# Fitting a helical minibinder to the strands of a DUF6916 domain

A surface built largely of β-strands poses a mixed chemical problem. A binder has to cover nonpolar side chains, accommodate nearby charges, and replace the hydrogen bonds that buried polar groups once made with water. The target here, a DUF6916 domain-containing protein from Actinomycetota, presents such a site. All structures and effects on binding below are a model's predictions, presumably reasonable but not measured.

Target sequence: MTLDLATAAAADFTPHLETPFTASMPAGDDFRLTLVDVCRGAGGPTREQFTLTFAGGPNPPVRQRILRLDHESLGGLDLFLVPIGPGVDGRQRYEAVFA

Starting minibinder: SLDGIDFEKARKLVREKGTKWQKRIVERAERFVEAIKEGENKEPNPQAILAYKAALEIVKELQ

Predicted starting complex, target first:
């Protein structure tokens, strides 16, 4: 099953809060990320706006880039993730914006 | 290439006039363009491209 990123909504992700995603890239080891937040924003002219926040991964963080995320229910997703620094629990945080 | 936004001007506009969401969208669009310039992301990505287009519309609205 492949989610269409051009039309995805926050509701497609909220059932998967606190579940693991396996992150991979052409060079480097795979690593685990956990979806820890789905934050809804104002709607845009074409779609709902929201962000996903993931926690985990290596220290130091991976630079901003497209990562392949694989999830048991959602399948494979290519998301541009931006490292936004560690959270209160010390785990690195990454954000993807949908707008 | 995604070089349609003057990010120095865009940052000033969203700082002065933007909502929290508008600031976030513009900031992340800048990160996306930086990543492309560094050669990290060469292929179109719908999530990132649409977020970049949203940033462009925000700049048009606030100027």
């Amino acid at each position: 099953m492949t989610l269409d990123l051009a039309t995805a909504a926050a509701a497609d992700f909220t059932p998967h809060l606190e579940t693991p995603f396996t992150a991979s890239m052409p060079a480097g080891d795979d690593f685990r990320l956990t979806l820890v937040d789905v934050c809804r924003g104002a709607g845009g002219p074409t779609r709902e706006q929201f962000t996903l926040t993931f926690a985990g991964g290596p220290n130091p963080p991976v630079r901003q880039r497209i990562l392949r995320l694989d999830h048991e229910s959602l399948g494979g997703l290519d998301l541009f993730l931006v490292p936004i620094g560690p959270g209160v629990d010390g785990r690195q945080r990454y954000e993807a914006v949908f707008a | 290439s995604l070089d349609g936004i003057d990010f120095e001007k865009a940052r000033k506009l969203v700082r002065e006039k933007g909502t929290k969401w508008q600031k976030r969208i513009v900031e992340r669009a800048e990160r996306f363009v930086e990543a492309i310039k560094e050669g990290e992301n060469k292929e179109p990505n719908p999530q990132a491209i649409l977020a970049y287009k949203a940033a462009l519309e925000i700049v048009k609205e606030l100027q």

The binder initially engages the target through helix 2 (contacts from Trp21 to Ala35), a loop (Glu40 to Asn45) and helix 3 (Gln47 to Ala51). Each round mutates the best design so far, and mutations are carried forward only when predicted binding improves.

## Round 1. Arg28→His

Computed against the starting design, Arg28→His is roughly flat for binding and is not kept. The arginine, on helix 2, lies against target Val82 and Val97 and forms a salt bridge with Glu95. Histidine retains only the Val97 contact but reaches target Phe80, while binder Ile25 and Ala54 gain packing. These additions may offset the lost charge pair.

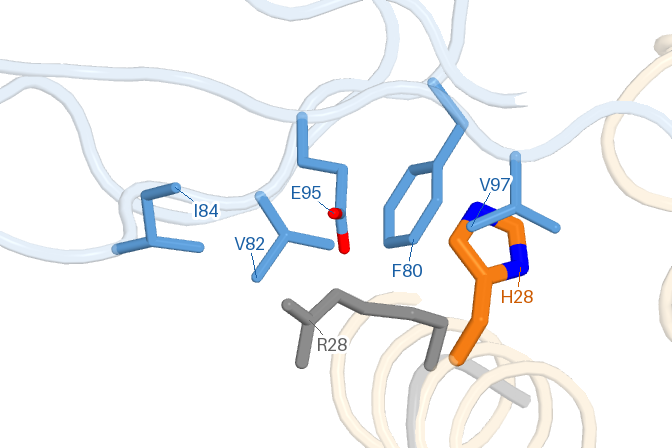
Arg28→His, with the old side chain in gray, the new one in orange, and target Phe80, Val82, Glu95 and Val97 in blue. Throughout, dashed lines are the polar contacts of just the one model drawn; a bond that most other predictions lack is treated as absent in the text.

## Round 2. Leu50→Val

Leu50→Val amounts to a large predicted setback and is discarded. From helix 3, leucine reaches target Ala6, whereas valine only grazes target Ala99. Binder Arg31, Ala35 and Gln47 also lose some packing. Valine is probably too short to span the gap, and its β-branched shape is less suited to a helix.

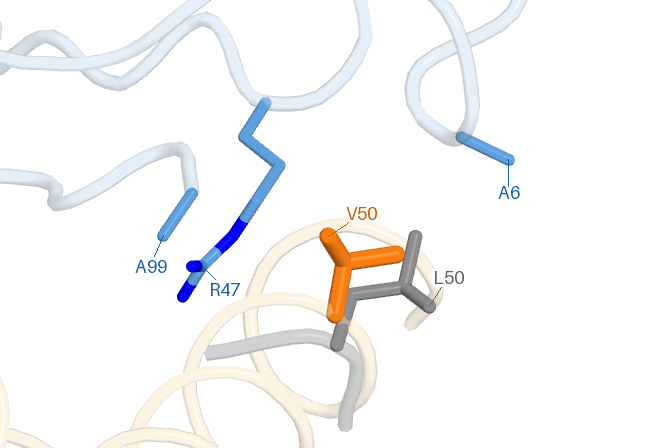
Leu50→Val beside target Ala6, Arg47 and Ala99.

## Round 3. Arg24→Lys

The Arg24→Lys variant is predicted to bind better than the starting design and becomes the best design so far. Lysine preserves the salt bridge from helix 2 to target Glu95 and adds packing against Glu95 and Val97. Binder Ile25 and Ala54 also settle against target Ala99. The slimmer cation plausibly allows a closer fit than arginine's broad guanidinium group.

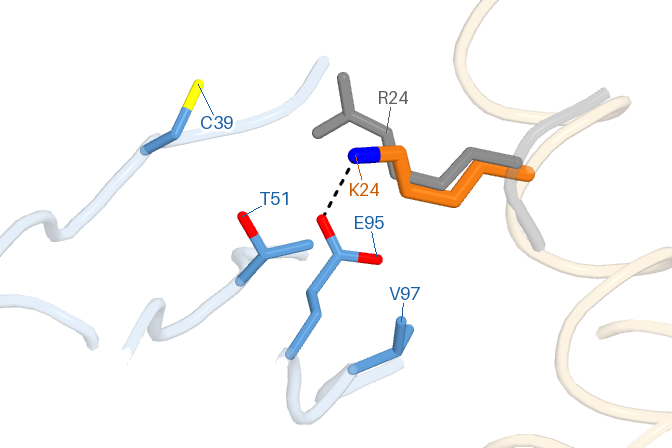
Arg24→Lys beside target Thr51, Glu95 and Val97.

## Round 4. Arg28→Ser

With Arg28→Ser, predicted affinity stays about where it was, and arginine is retained. Serine still touches target Val97 but gives up Val82 and the Glu95 salt bridge, while binder Lys24 shifts some packing from target Glu95 to Thr51. As with histidine, the bridge appears dispensable, perhaps because binder position 24 already pairs with that carboxylate.

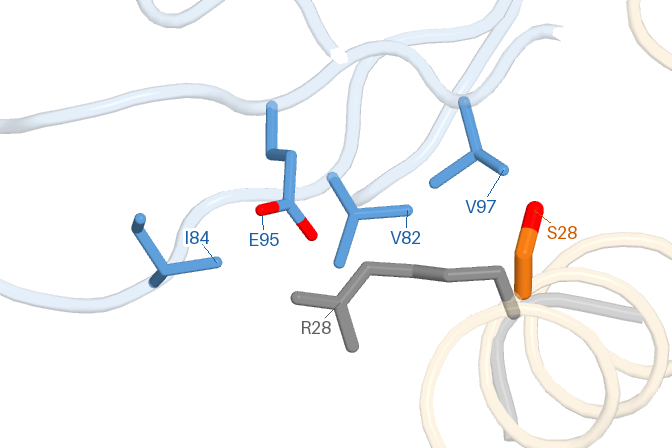
Arg28→Ser beside target Val82, Glu95 and Val97.

## Round 5. Arg28→Pro, Phe32→Met and Leu50→Phe

Under Arg28→Pro, Phe32→Met and Leu50→Phe, the interface is expected to become much weaker, and all three are dropped. Met32 and Phe50 of the binder preserve the contacts with target Phe80 and Ala6, respectively, but Pro28 keeps only target Val97. Binder Lys24 loses packing and Arg31 a backbone hydrogen bond, although polar contacts appear elsewhere. Proline lacks an amide hydrogen and could distort helix 2, but its effect cannot be separated from the other two.

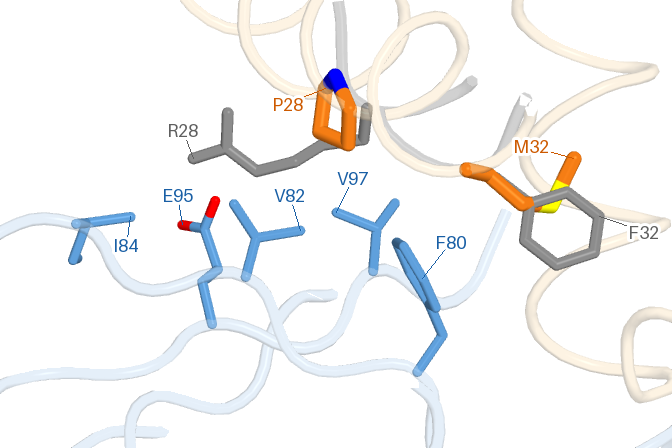
Arg28→Pro and Phe32→Met beside target Phe80, Val82, Glu95 and Val97.

## Round 6. Arg31→Trp

For Arg31→Trp, the predicted outcome is a loss of affinity, so arginine stays. On helix 2, it makes a backbone hydrogen bond with target Gln64 and rests against Gln64, Phe80 and Val82. Tryptophan keeps only the Gln64 packing, and binder Glu34 loses its hydrogen bond to that residue. The rigid indole seems too bulky here, and new contacts from the binder's loop do not compensate.

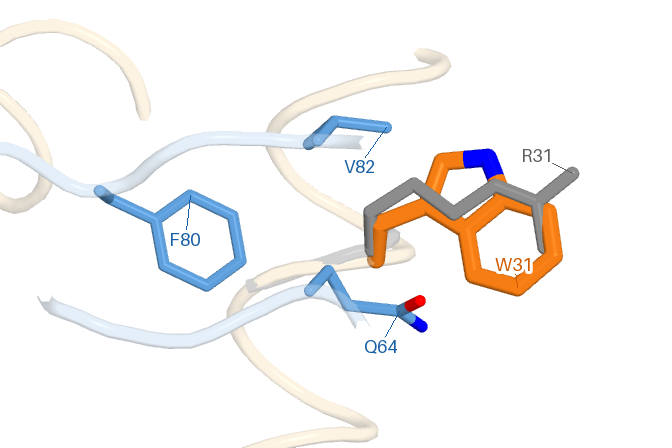
Arg31→Trp beside target Gln64, Phe80 and Val82.

## Round 7. Asn45→Pro

Computed against the best design so far, Asn45→Pro is positive for binding and is carried forward. The loop asparagine touches target Ile66 and hydrogen-bonds to the Asp78 backbone. Proline trades that bond for packing across target Ile66, Asp78 and Leu79. Binder Lys42 gains a salt bridge with target Asp78, while binder Ala48 leaves target Phe80. The ring probably both supplies a compact nonpolar surface and steadies the loop.

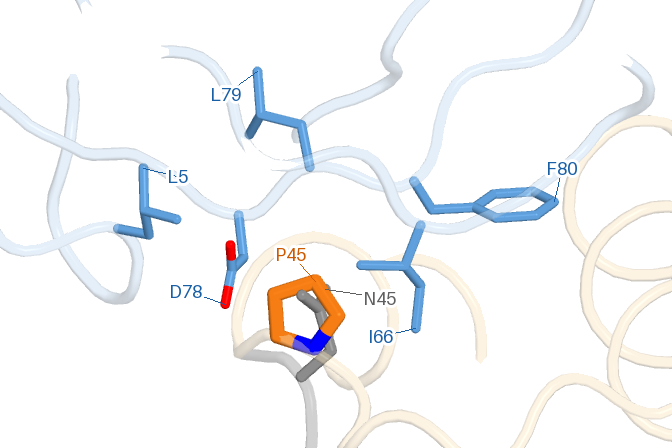
Asn45→Pro beside target Ile66, Asp78 and Leu79.

## Round 8. Glu40→Ile

Glu40→Ile is an essentially neutral change in the predictions and is set aside. Both loop residues lean on target Ile66, but isoleucine loses the hydrogen bond to its backbone. Binder Ala48 regains target Phe80, while binder Arg31 and Ala35 each lose a contact with target Gln64. A charge at this position appears unnecessary.

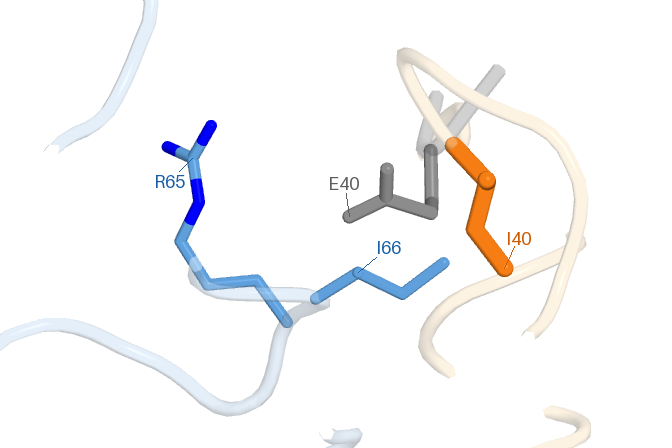
Glu40→Ile beside target Arg65 and Ile66.

## Round 9. Ala35→Ser

The Ala35→Ser variant is judged about equivalent in modelled binding and is not adopted. Either residue sits on helix 2 against target Gln64 and Phe80. The added hydroxyl seems small enough to fit, but it finds no hydrogen-bond partner on the target.

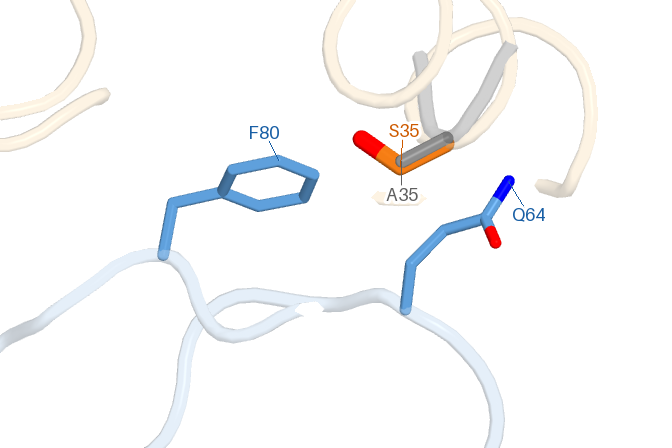
Ala35→Ser beside target Gln64 and Phe80.

## Round 10. Arg31→Ala

With Arg31→Ala, computed affinity is nearly unchanged, so the best design so far stands. Alanine preserves the backbone hydrogen bond with target Gln64 and the contact with Phe80, while shedding the other Gln64 interactions and Val82. Binder Lys24 gains target Thr51, and binder Ala54 loses target Ala99. Comparison with tryptophan suggests that the two preserved contacts matter more than the long side chain.

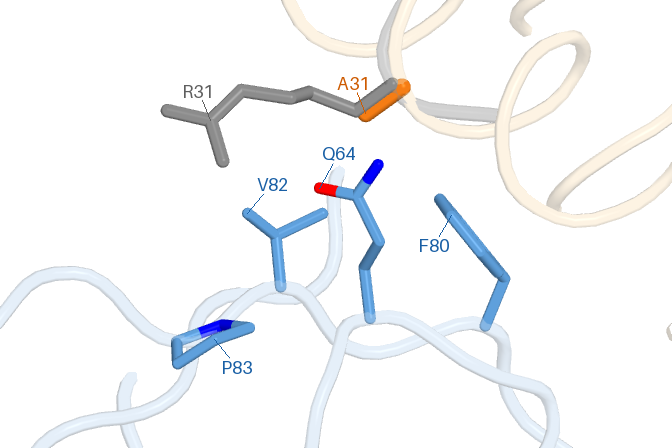
Arg31→Ala beside target Gln64, Phe80 and Val82.

## Round 11. Trp21→Met, Glu40→Ile and Ala51→Leu

Under Trp21→Met, Glu40→Ile and Ala51→Leu, the modelled interface becomes neither clearly stronger nor weaker, and the set is not kept. On helix 2, methionine covers target Gly41, Gln49 and Phe50 as tryptophan does, but misses Thr51. Isoleucine again forfeits the bond to the target Ile66 backbone. On helix 3, leucine presses against target Val97, which alanine scarcely reaches. Gains and losses may cancel, or each may simply be small.

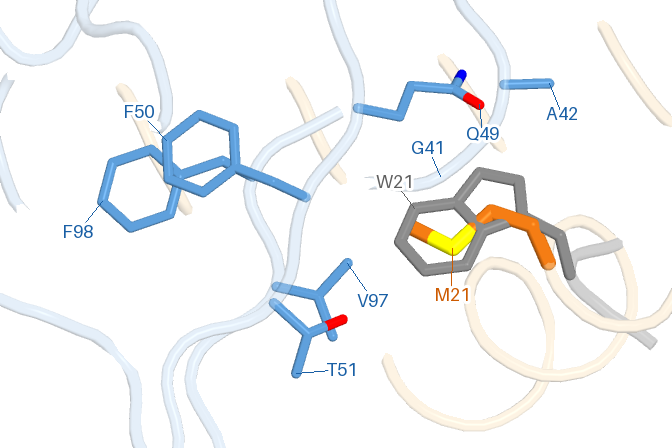
Trp21→Met beside target Gly41, Gln49, Phe50 and Thr51.

## Round 12. Lys42→Met

For Lys42→Met, the prediction is no appreciable change in affinity, and lysine remains. Methionine maintains the loop's contact with target Ile66 and exchanges the Asp78 salt bridge for packing against Pro26. Binder Lys24 also picks up target Thr51. Nonpolar contact apparently substitutes for the ion pair.

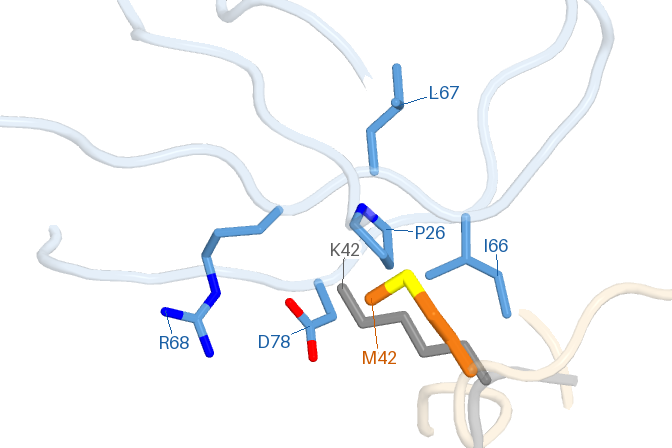
Lys42→Met beside target Pro26, Ile66 and Asp78.

## Round 13. Gln47→Met

Computed against the best design so far, Gln47→Met is strongly negative for binding and is rejected. This helix 3 glutamine hydrogen-bonds to the backbones of target Phe80 and Val97 while nestling among Leu79, Phe80 and Phe98. Methionine touches target Leu5 and Phe98 but makes neither bond, and several helix 2 contacts with target Gln64 disappear. Since the side chains are similar in size, the amide is probably what anchors the binder.

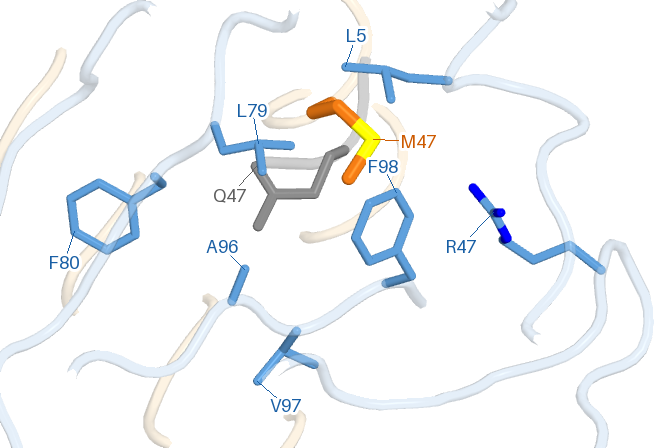
Gln47→Met beside target Leu5, Leu79, Phe80, Val97 and Phe98.

## Round 14. Lys24→Asn, Pro45→Lys and Ala54→Leu

Together, Lys24→Asn, Pro45→Lys and Ala54→Leu are a large predicted setback and are discarded. Beforehand, Lys24 engages target Glu95 and Val97, Pro45 covers target Ile66, Asp78 and Leu79, and Ala54 meets target Ala99. The variant cannot be placed reliably on the target, so there are no new contacts to explain the result. Losing the lysine's charge or the proline's rigidity could contribute.

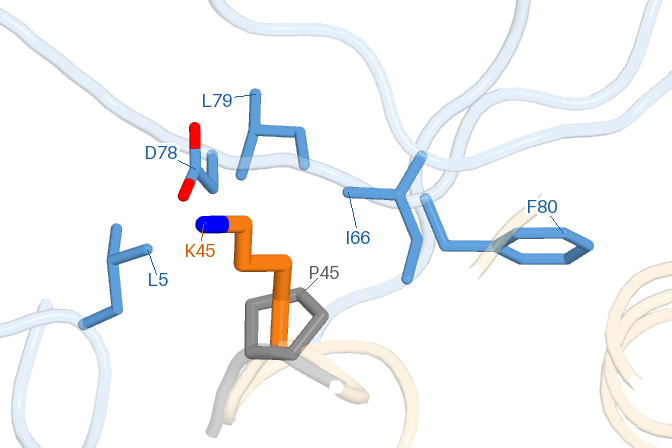
Pro45→Lys, with the variant laid onto the earlier design's pose, beside target Ile66, Asp78 and Leu79.

## Round 15. Ala54→Asp

The Ala54→Asp variant is predicted to bind about as well as the best design so far and is not retained. On helix 3, aspartate keeps the contact with target Ala99 and adds a hydrogen bond to Gln49, while binder Ile25 loses its Ala99 contact. The new bond may only repay that loss and the cost of partly desolvating a carboxylate.

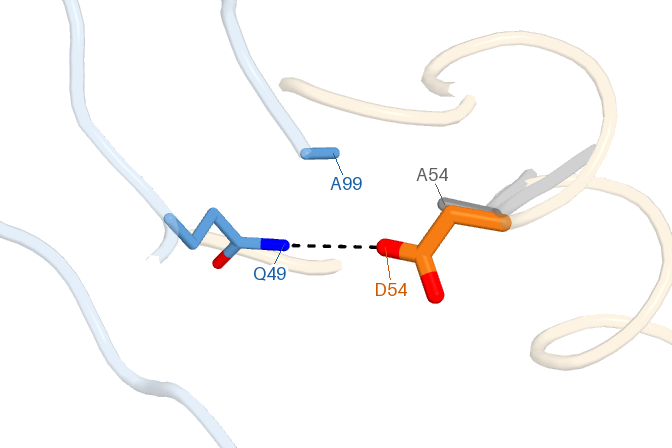
Ala54→Asp beside target Gln49 and Ala99.

## Round 16. Glu38→Val, Pro45→Tyr and Pro46→Met

With Glu38→Val, Pro45→Tyr and Pro46→Met, predicted affinity falls sharply, and none is kept. Glu38 on helix 2 only brushes target Arg63 and Gln64, and valine makes no consistent contact. Tyrosine holds target Ile66 and Asp78 but loses Leu79, while methionine, early in helix 3, holds target Ala6 but loses Leu5. Binder Glu40 moves from target Ile66 to salt bridges with Arg63 and Arg65. Removing adjacent prolines may loosen this turn, although no single mutation can be blamed.

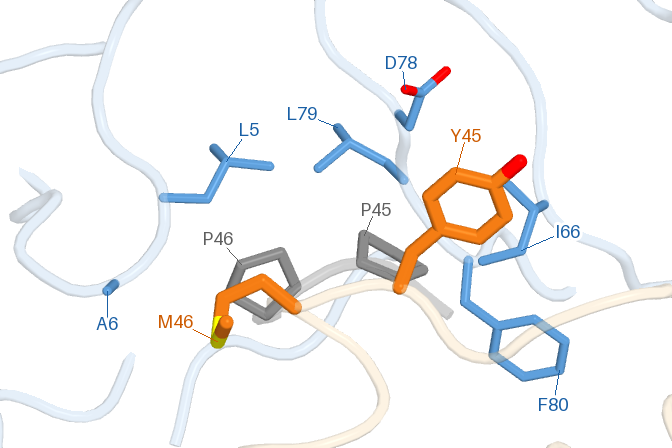
Pro45→Tyr and Pro46→Met beside target Leu5, Ala6, Ile66, Asp78 and Leu79.

## Round 17. Arg31→Ala, Leu50→Gln and Ala51→Leu

Under Arg31→Ala, Leu50→Gln and Ala51→Leu, the interface is expected to become stronger, and all three are adopted. Ala31 again retains the backbone bond with target Gln64 and the Phe80 contact. Gln50 replaces leucine's packing with hydrogen bonds to the target's Ala6 backbone and to its Arg47. Leu51 fills the space toward target Val97, and binder Lys24 gains target Thr51. The glutamine's bonds are an attractive explanation, since Arg31→Ala alone is neutral, but the gain can be assigned only to the combination.

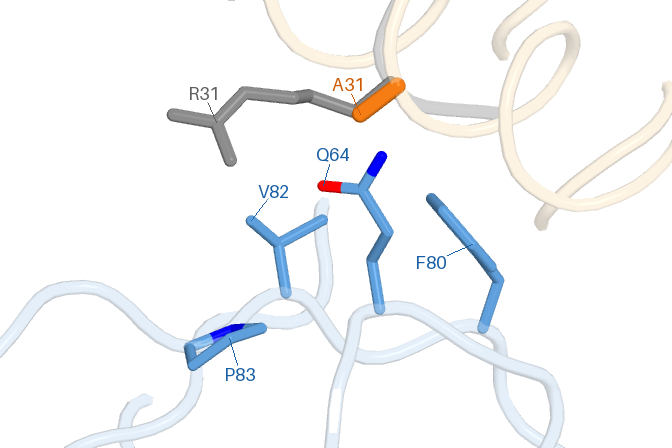
Arg31→Ala beside target Gln64, Phe80, Val82 and Pro83.

## The resulting design and the target's preferences

The best design overall carries Arg24→Lys, Arg31→Ala, Asn45→Pro, Leu50→Gln and Ala51→Leu. It is predicted to bind far better than the starting design, with a confidently modelled interface.

Final sequence: SLDGIDFEKARKLVREKGTKWQKKIVERAEAFVEAIKEGENKEPPPQAIQLYKAALEIVKELQ

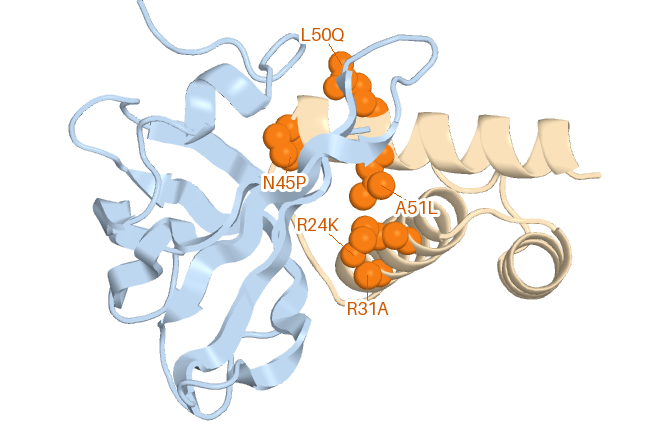
The final complex, with the target in pale blue, the binder in pale orange, and side chains that differ from the start as orange spheres.

The predictions favor a binder anchored by glutamine at position 47, whose amide can bond to the backbone of target Phe80 and Val97. They prefer lysine to arginine at 24, opposite target Glu95, and proline to asparagine at 45, over target Ile66 and Leu79. Position 50 appears to need enough length to reach target Ala6, supplied by leucine or, alongside Ala31 and Leu51, by glutamine. Binder Trp21, Phe32, Pro46 and Leu51 provide nonpolar cover, although none of these positions is tested alone.

Binder positions 28, 35, 40, 42 and 54 tolerate the single mutations tried, and position 31 accepts arginine or alanine, so an individual salt bridge or hydrogen bond does not guarantee better predicted binding. The predictions disfavor methionine at 47, valine at 50 and tryptophan at 31. Less certainly, because the evidence comes from combined mutations, they also argue against placing proline within helix 2 or removing the prolines that lead into helix 3.